# Editing a minibinder against an aconitase-family swivel domain

The target is an aconitase A/isopropylmalate dehydratase small subunit swivel domain-containing protein from Bacillota, possibly a single domain of it.

Target sequence: MQVASVLRDEVTTTDELIPSGETSSYRSNPLKLAEFALSRRDPDYVPRAKATQALETARAAGTVPPELQAVLAALQLPESALERMHIGSVIFANKPGDGSAREQAASCQRVLGGCANICYEFATKRYRSNCVNWGMLPFTLADGAPFNAVPGDFIFVPAVREKVARGDGEFPAVLIHDGKTQPLTLYLKNTNAEERELLLTGCLMNHYAAQNRR

Starting binder, 73 residues: WKKELEKLLRLAEEHPLKESDYLLQAQMIAVAEMQENGDDEAYEELQAAKIQAYREGNGNAIVRFVRRFIRRN

Predicted starting complex, target first:
């Protein structure tokens, strides 16, 4: 994952994630609507998410941009390890999704290549459910565990697809910042079988586009 | 909105490497219409179609759902 936004406010509102006025205006134009994601709080989110999409496009095409070379070097992994990875963007917020629970707060992140949220707590059960329904992993941190990443940093979650399929709740991960690694533990709390299938569906849809595997 | 959904289905068929992107956009439009109409049944049908697409290993279940949704509305 690559971090596209770090929101350190106590709470992040649904209106900050996606403004309600634009949700109505661009109902039939998802790509245009997504341009307004976090537009008032972090206007650099959208450009960063699109840059992460470009890295995934390069990975899928078999090229290794300098950013990915640096990640592989920090992880001590061969270039062939990229064949089994998916690169998506992630936001961090302390407590995302406060307010009216719009589907578009999650779907706009997903259409920009979002693959997860990382937080201490989801503000609403509905926002967490919307993340799952759109194929984004609703990761949490342990209370008091630091989140030291900045936008542009990478987080590697080994075997995430297999762990989701098994119903694992604990996801050991690695933060990569300036070529240095730091351990990070992510959690998926209380998933059921239907939620896990929806999360795996998100991964499979990208897999179709990149590979002719069936 | 129906016209946009039909366009996205054609683009998905014509551009296999971008199929998932076009089907994702189609889902966003369909969900917005379901919410406007209060159509909770169609919403649940879409979630089931996503799971079926995972089990089949392709997007065809989602395409079939979108076509049914256009036809019903």
């Amino acid at each position: 994952m690559q971090v596209a936004s770090v929101l350190r406010d106590e709470v992040t509102t649904t209106d900050e994630l996606i403004p309600s006025g634009e949700t109505s205006s661009y109902r039939s134009n998802p790509l245009k609507l997504a341009e307004f994601a976090l537009s008032r709080r972090d206007p650099d989110y959208v450009p960063r998410a699109k840059a992460t999409q470009a890295l995934e496009t390069a990975r899928a095409a078999g090229t290794v941009p300098p950013e990915l070379q640096a990640v592989l070097a920090a992880l001590q992994l061969p270039e062939s390890a990229l064949e089994r990875m998916h690169i998506g963007s992630v936001i961090f917020a302390n407590k995302p999704g406060d307010g009216s629970a719009r589907e578009q707060a999650a779907s706009c992140q997903r259409v920009l290549g979002g693959c997860a949220n990382i937080c201490y707590e989801f503000a609403t059960k509905r926002y967490r459910s919307n993340c799952v329904n759109w194929g984004m992993l609703p990761f949490t941190l342990a209370d008091g565990a630091p989140f030291n990443a900045v936008p542009g940093d990478f987080i590697f979650v080994p075997a995430v697809r297999e762990k989701v399929a098994r119903g694992d709740g604990e996801f050991p991960a690695v933060l990569i910042h300036d070529g240095k690694t730091q351990p990070l533990t992510l959690y998926l709390k209380n998933t059921n079988a239907e939620e896990r299938e929806l999360l795996l569906t998100g991964c499979l849809m990208n897999h179709y586009a990149a590979q002719n595997r069936r | 909105w129906k016209k946009e959904l039909e366009k996205l289905l054609r683009l998905a068929e014509e551009h296999p490497l971008k199929e998932s992107d076009y089907l994702l956009q189609a889902q966003m439009i369909a969900v917005a219409e379901m919410q406007e109409n209060g159509d909770d049944e169609a919403y649940e049908e879409l979630q089931a179609a996503k799971i079926q697409a995972y089990r089949e290993g392709n997007g065809n279940a989602i395409v079939r759902f979108v076509r049914r949704f256009i036809r019903r509305n």

The site is mostly helical. Binder helix 2 lies across target P30, V111 and W134, while binder helix 3 runs from target E103 and N133 toward target L198 and L204, passing the acidic E194 and E197. All structures and outcomes here are predictions, with no experiment behind them.

Each step edits the template, meaning the best design so far. Residues belong to the binder unless marked as the target's.

## Helix 3 beside target N133

Step 1 combines L17E, E44R and Q47L. According to the structural model, these edits greatly increase binding. Q47 only grazes target N133 and L198, whereas L47 rests against both. R44 makes no lasting contact but removes a negative charge near target E194, and E17 has no stable partner. Better packing and less repulsion may both contribute, though this step cannot separate them. All three edits enter the template.

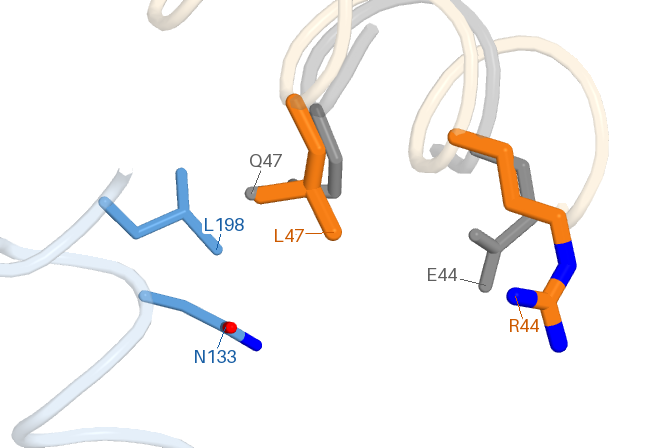
Q47L and E44R near target N133 and L198, with old side chains gray, new ones orange and target residues blue. The close-ups each come from a single predicted structure, whose polar contacts are dashed; the text follows the consensus of the predictions, so the two can differ.

Step 2 is K50Y. With this edit included, the binder is expected to fall far short of the template. K50 hydrogen-bonds to the backbone of target N133 and leans on target L198. Tyrosine keeps the latter contact and adds target T201 and M205, but loses the hydrogen bond, which the extra packing apparently cannot replace.

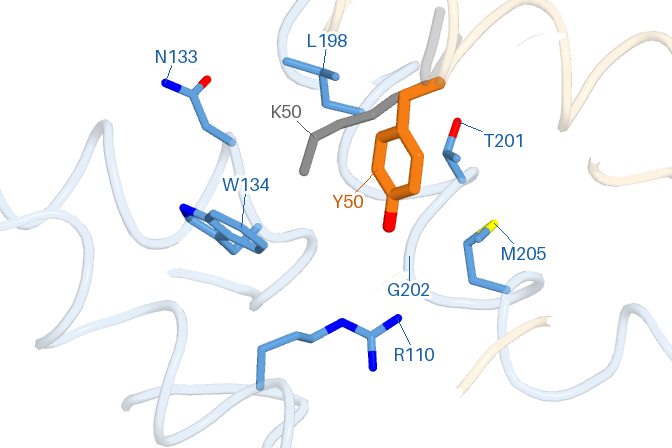
K50Y among target N133, L198, T201 and M205.

Step 3 is L47H. Put simply, the modelled binder sticks much less tightly. Histidine still meets target L198 but leaves target N133, and the hydrogen bond from Q35 to target Q104 disappears. A flat, polar ring probably fills this space less well than leucine's branched hydrocarbon.

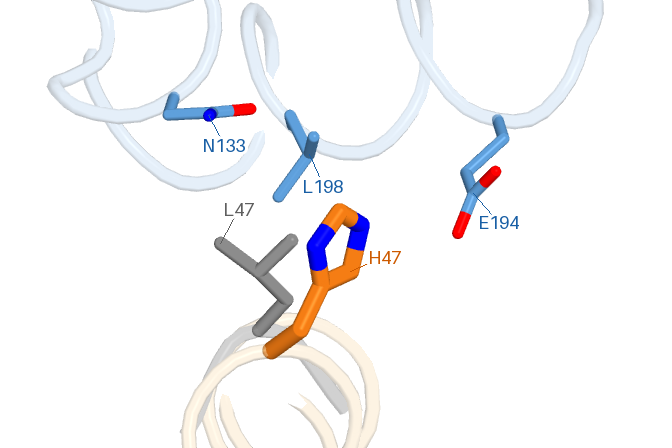
L47H beside target N133, E194 and L198.

Step 4, Y43S, is predicted to impair binding. Y43 lies against target E103 and hydrogen-bonds to target E103 and N133, while serine holds neither. Both side chains carry a hydroxyl, so the likely difference is the reach and surface that the ring provides.

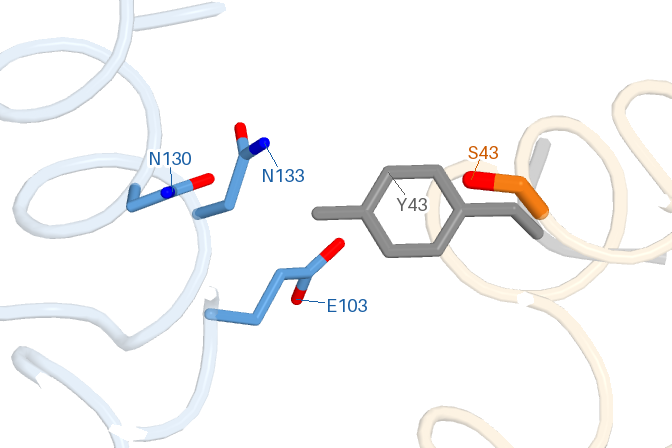
Y43S with target E103, N130 and N133.

## Helix 1 and the interface margins

Step 5 is K3E, in helix 1. According to the model, binding is essentially unaffected. Neither side chain engages the target, which may be why the charge reversal is tolerated, although L47 loses its contact with target L198. The template keeps K3.

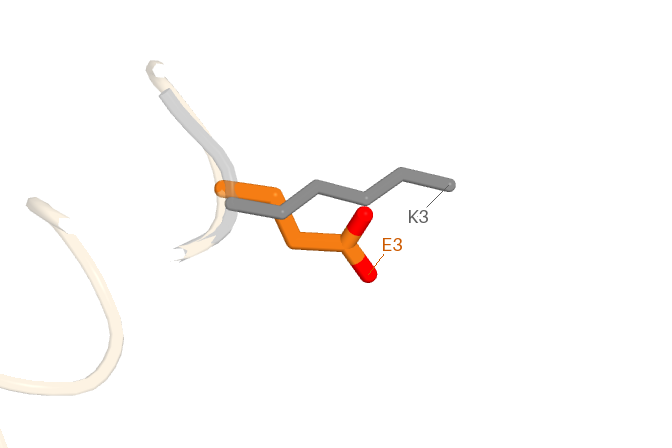
K3E, with no target residue near enough to draw.

Step 6 combines L47K, A53Q and N58S. A binder carrying them is expected to underperform the template. K47 forms a salt bridge with target E194 and keeps target L198, but gives up target N133. Q53 only brushes target T201 and M205, and loop position 58 stays unengaged. The salt bridge may be poor compensation for leucine's fit, though the other edits could share the blame.

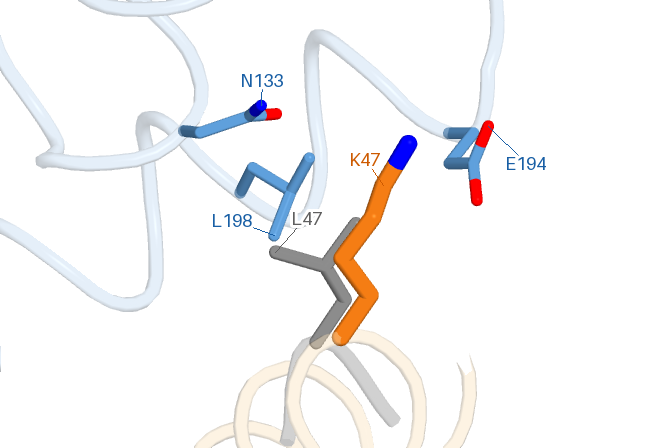
L47K near target N133, E194 and L198.

Step 7 brings E4H, Q27E and I51R, in helices 1, 2 and 3 respectively. In short, the predicted hold on the target loosens. H4 gains a hydrogen bond to the backbone of target S28, E27 stays against target W134, and R51 adds target E194 to isoleucine's contacts with target E197 and L198. These contacts do not explain the decline.

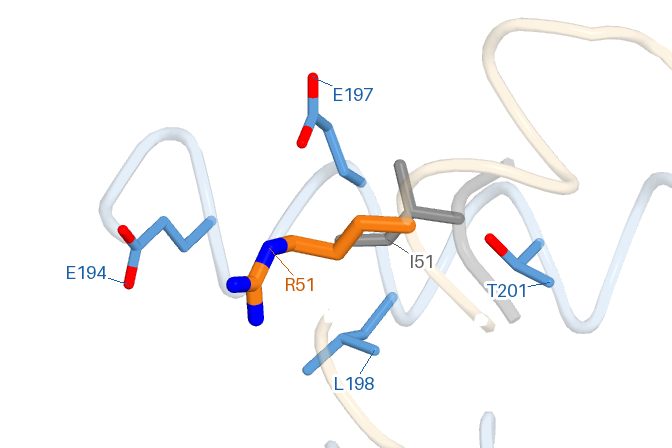
I51R facing target E194, E197, L198 and T201.

## Helix 2 and the adjoining face of helix 3

Step 8, Q35E, probably makes no difference to computed binding. Glutamate preserves the hydrogen bond to target Q104, and adds packing and a backbone hydrogen bond with target E103. It also brings two negative charges together there, so gain and cost may cancel. Q35 stays.

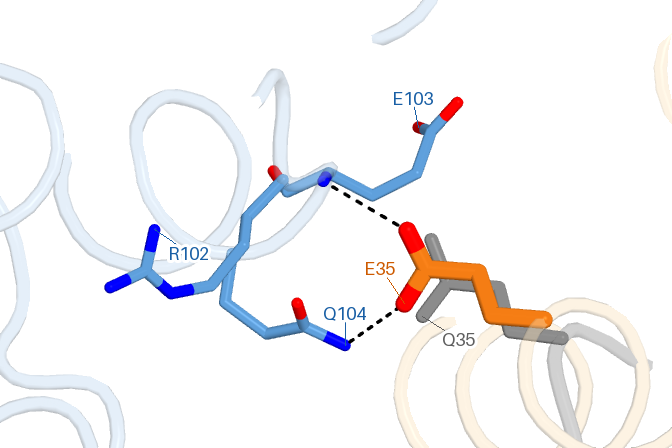
Q35E beside target R102, E103 and Q104.

Step 9 combines Q25M, M28I and I51N. The structural model shows a large decrease in binding. M25 keeps glutamine's contacts with target P30 and L31. M28 spans target P30, S107, C108, V111 and W134, but the shorter isoleucine misses target C108 and V111. N51 merely skims target E197 and L198, where I51 sits firmly. Thinner nonpolar packing on both helices is a plausible cause.

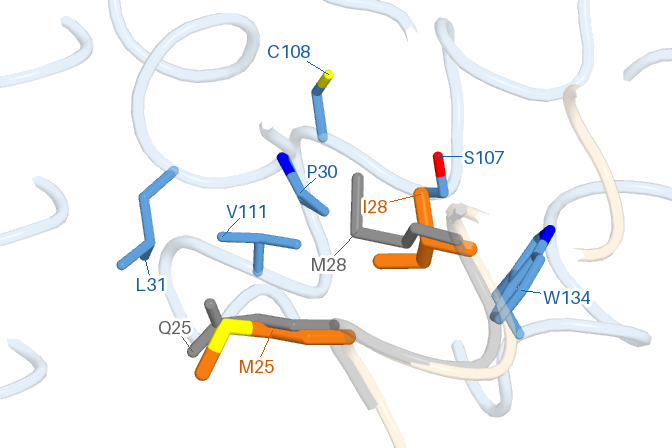
M28I and Q25M with target P30, L31, S107, C108, V111 and W134.

Step 10 makes Q27L, Y54D and E56V. With these in place, the binder is predicted to trail the template badly. L27 still meets target W134, and position 56 remains out of contact. Y54 covers target L200, T201 and L204, while aspartate retains only the threonine. A short, charged side chain likely suits those leucines poorly, though the edit is not tested alone.

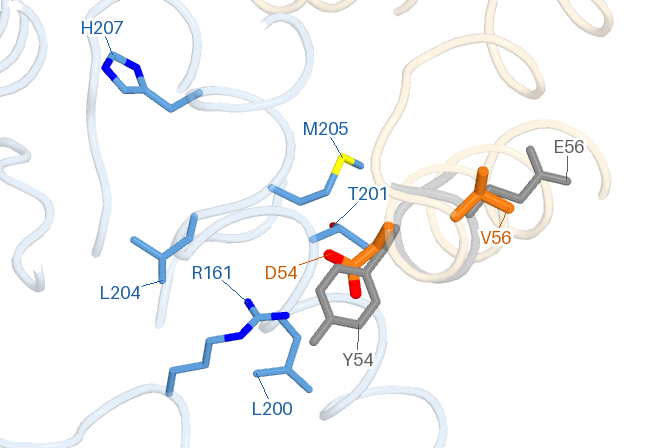
Y54D and E56V with target L200, T201 and L204.

Step 11 combines I29D, V31Y and G59L. Put simply, predicted binding is far weaker. In the template, I29 rests on target S28 and P30, V31 rests on target E103 and W134, and G59 in helix 4 has no partner. The edited binder cannot be placed reliably, so its contacts are unknown. Added charge at 29 or added bulk at 31 or 59 could each be responsible.

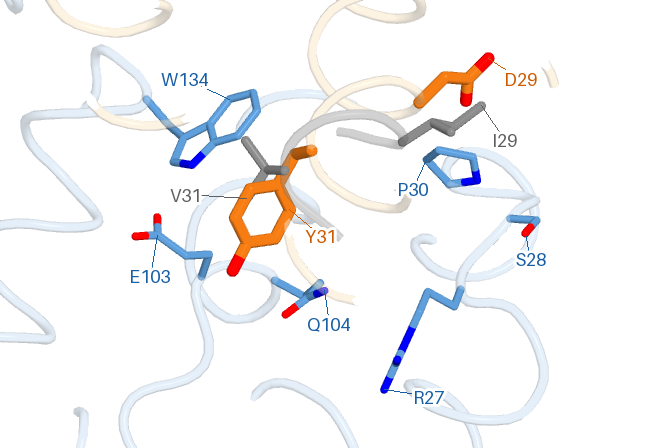
V31Y and I29D with target S28, P30, E103 and W134.

Step 12, with S20E, M28I and K50R, is predicted to impair binding severely. E20 settles against target M205, which serine only brushes. I28 again loses target C108. R50 keeps the backbone hydrogen bond to target N133 but trades target L198 for target W134. Both designs containing M28I fare much worse, which suggests that methionine's reach matters without isolating it.

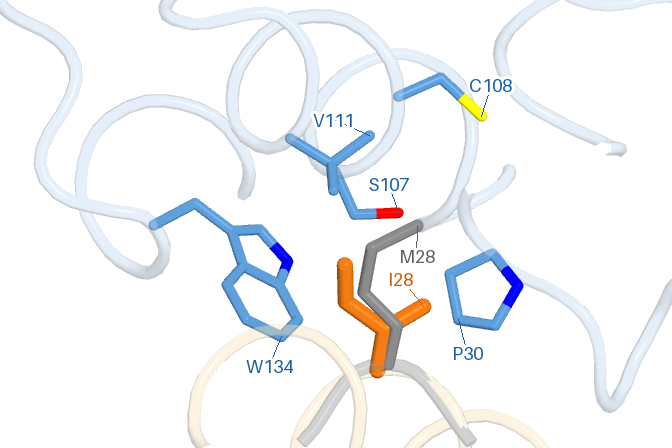
M28I among target P30, S107, C108, V111 and W134.

Step 13 combines V31M, L47F and G59L. According to the model, binding drops sharply. M31 keeps valine's contacts with target E103 and W134, and L59 gains target M205. F47 holds target N133 but loses target L198, while Q35 loses its bond to target Q104 and Y43 its packing against target E103. The larger side chains may unsettle the surrounding fit.

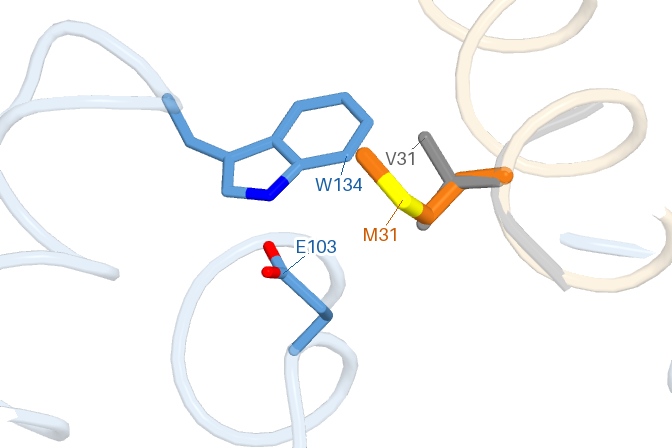
V31M next to target E103 and W134.

## The binder's N-terminal region and position 47

Step 14 makes E17L, S20A and L47Q. As long as these are included, the binder is expected to lag well behind the template. L17 has no stable contact, A20 gains packing against target M205, and Q47 returns to grazing target N133 and L198. Two edits from step 1 are undone here, and the contacts point to the loss of L47 as the likelier cost.

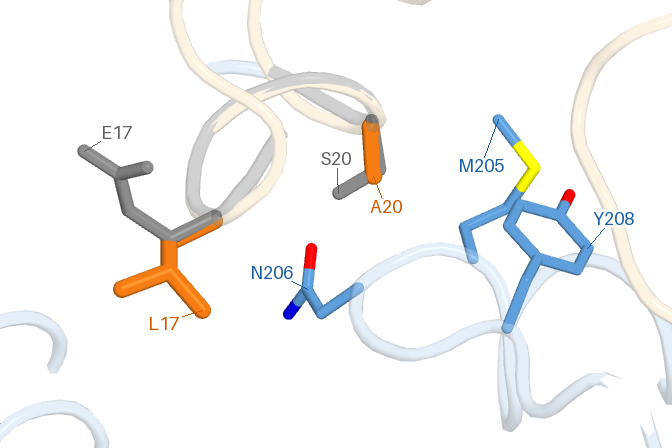
S20A and E17L with target M205, N206 and Y208.

Step 15 combines E4H, Q25M and L47N. In plain terms, the modelled binder holds much less tightly. No trustworthy placement emerges, so the fate of Q25's contacts with target P30 and L31 is unknown, as are any contacts made by H4 or N47. A small polar residue at 47 is a reasonable suspect, given the earlier steps.

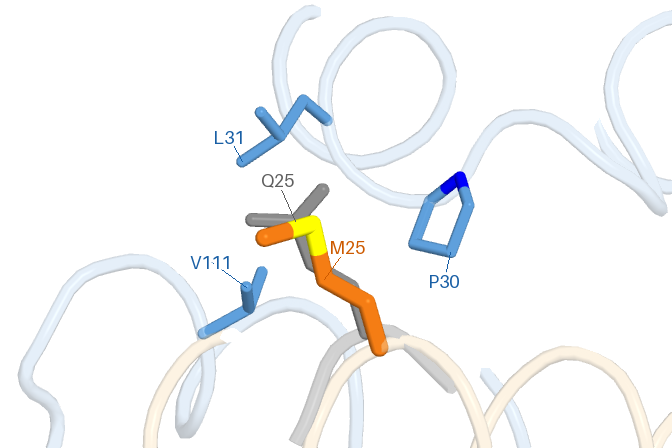
Q25M with target P30, L31 and V111.

Step 16, W1M, is predicted to improve binding greatly. W1, at the binder's tip, only grazes target S28, and methionine makes no lasting contact, so the contacts leave this gain unexplained. M1 joins the template.

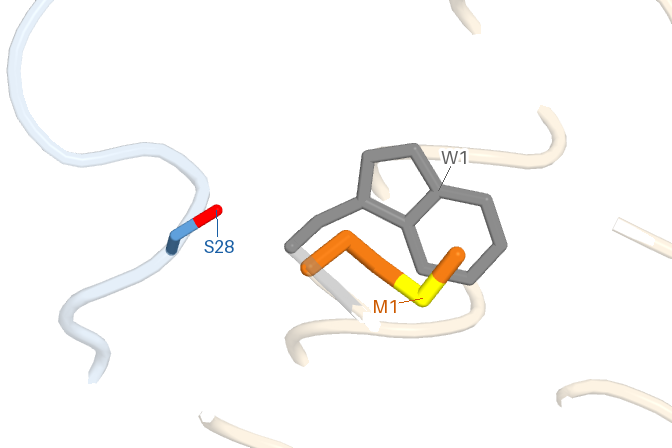
W1M with target S28.

## Helix 3 along target L198 and L204

Step 17 combines Y43H, A53L and Y54L. According to the structural model, they decrease binding relative to the updated template. L53 gains target T201, L204 and M205, and L54 keeps tyrosine's partners while adding target E197. H43 still hydrogen-bonds to target E103, but loses the packing there and the bond to target N133. As in step 4, losing tyrosine's bridge may be the cost.

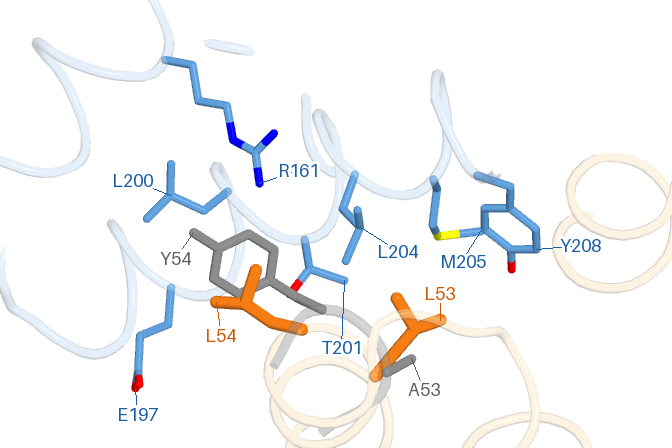
Y54L and A53L with target E197, L200, T201, L204 and M205.

Step 18 is L47P. With it, the binder is expected to underperform the template by a wide margin. Proline keeps target L198 but loses target N133. It also lacks the backbone amide hydrogen that a helix relies on, so it may distort helix 3.

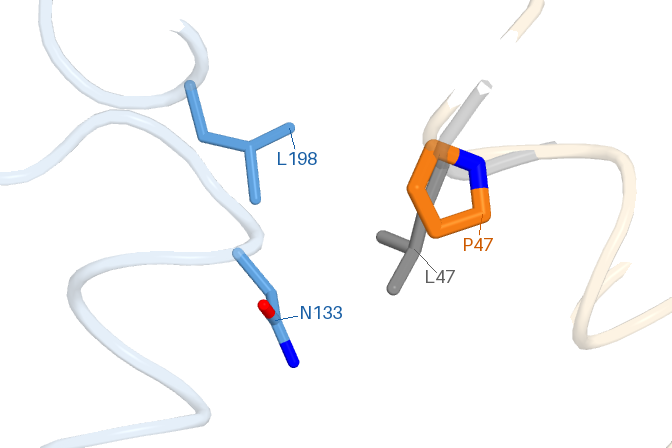
L47P beside target N133 and L198.

## The whole interface

The best design carries W1M, L17E, E44R and Q47L. It is predicted to bind far better than the start, with a confidently modelled interface.

Final sequence: MKKELEKLLRLAEEHPEKESDYLLQAQMIAVAEMQENGDDEAYRELLAAKIQAYREGNGNAIVRFVRRFIRRN

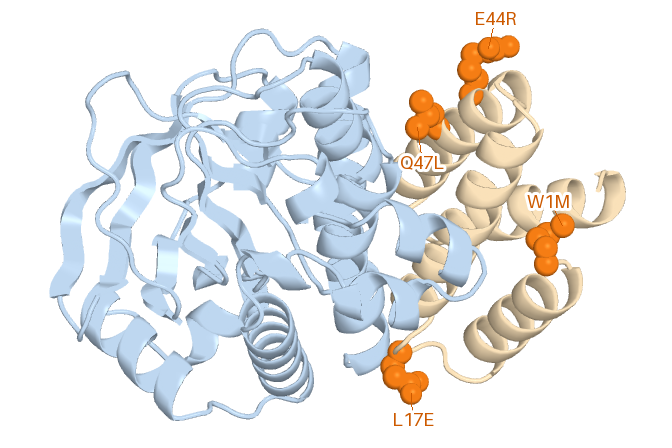
The final complex, with the target pale blue, the binder pale orange and side chains that differ from the start as orange spheres.

On helix 3, the predictions favor leucine at 47 against target N133 and L198, flanked by two hydrogen-bonding residues: Y43, bridging target E103 and N133, and K50, reaching the backbone of target N133. Single edits support all three. Combined edits suggest keeping nonpolar surface at 51 and 54, and a long, flexible methionine at 28 between target P30 and W134. The favored model also retains hydrophobic L24, I29 and V31, with salt bridges from E36 to target R27 and from R55 to target E197. Methionine is preferred to tryptophan at position 1, for reasons that remain unclear.

The predictions argue against polar, aromatic or proline replacements at 47, shorter side chains at 43 and tyrosine at 50. More tentatively, they disfavor isoleucine at 28 and acidic residues at 44 or 54. Extra contacts at the margins do not appear to compensate for disturbing the fit around target N133.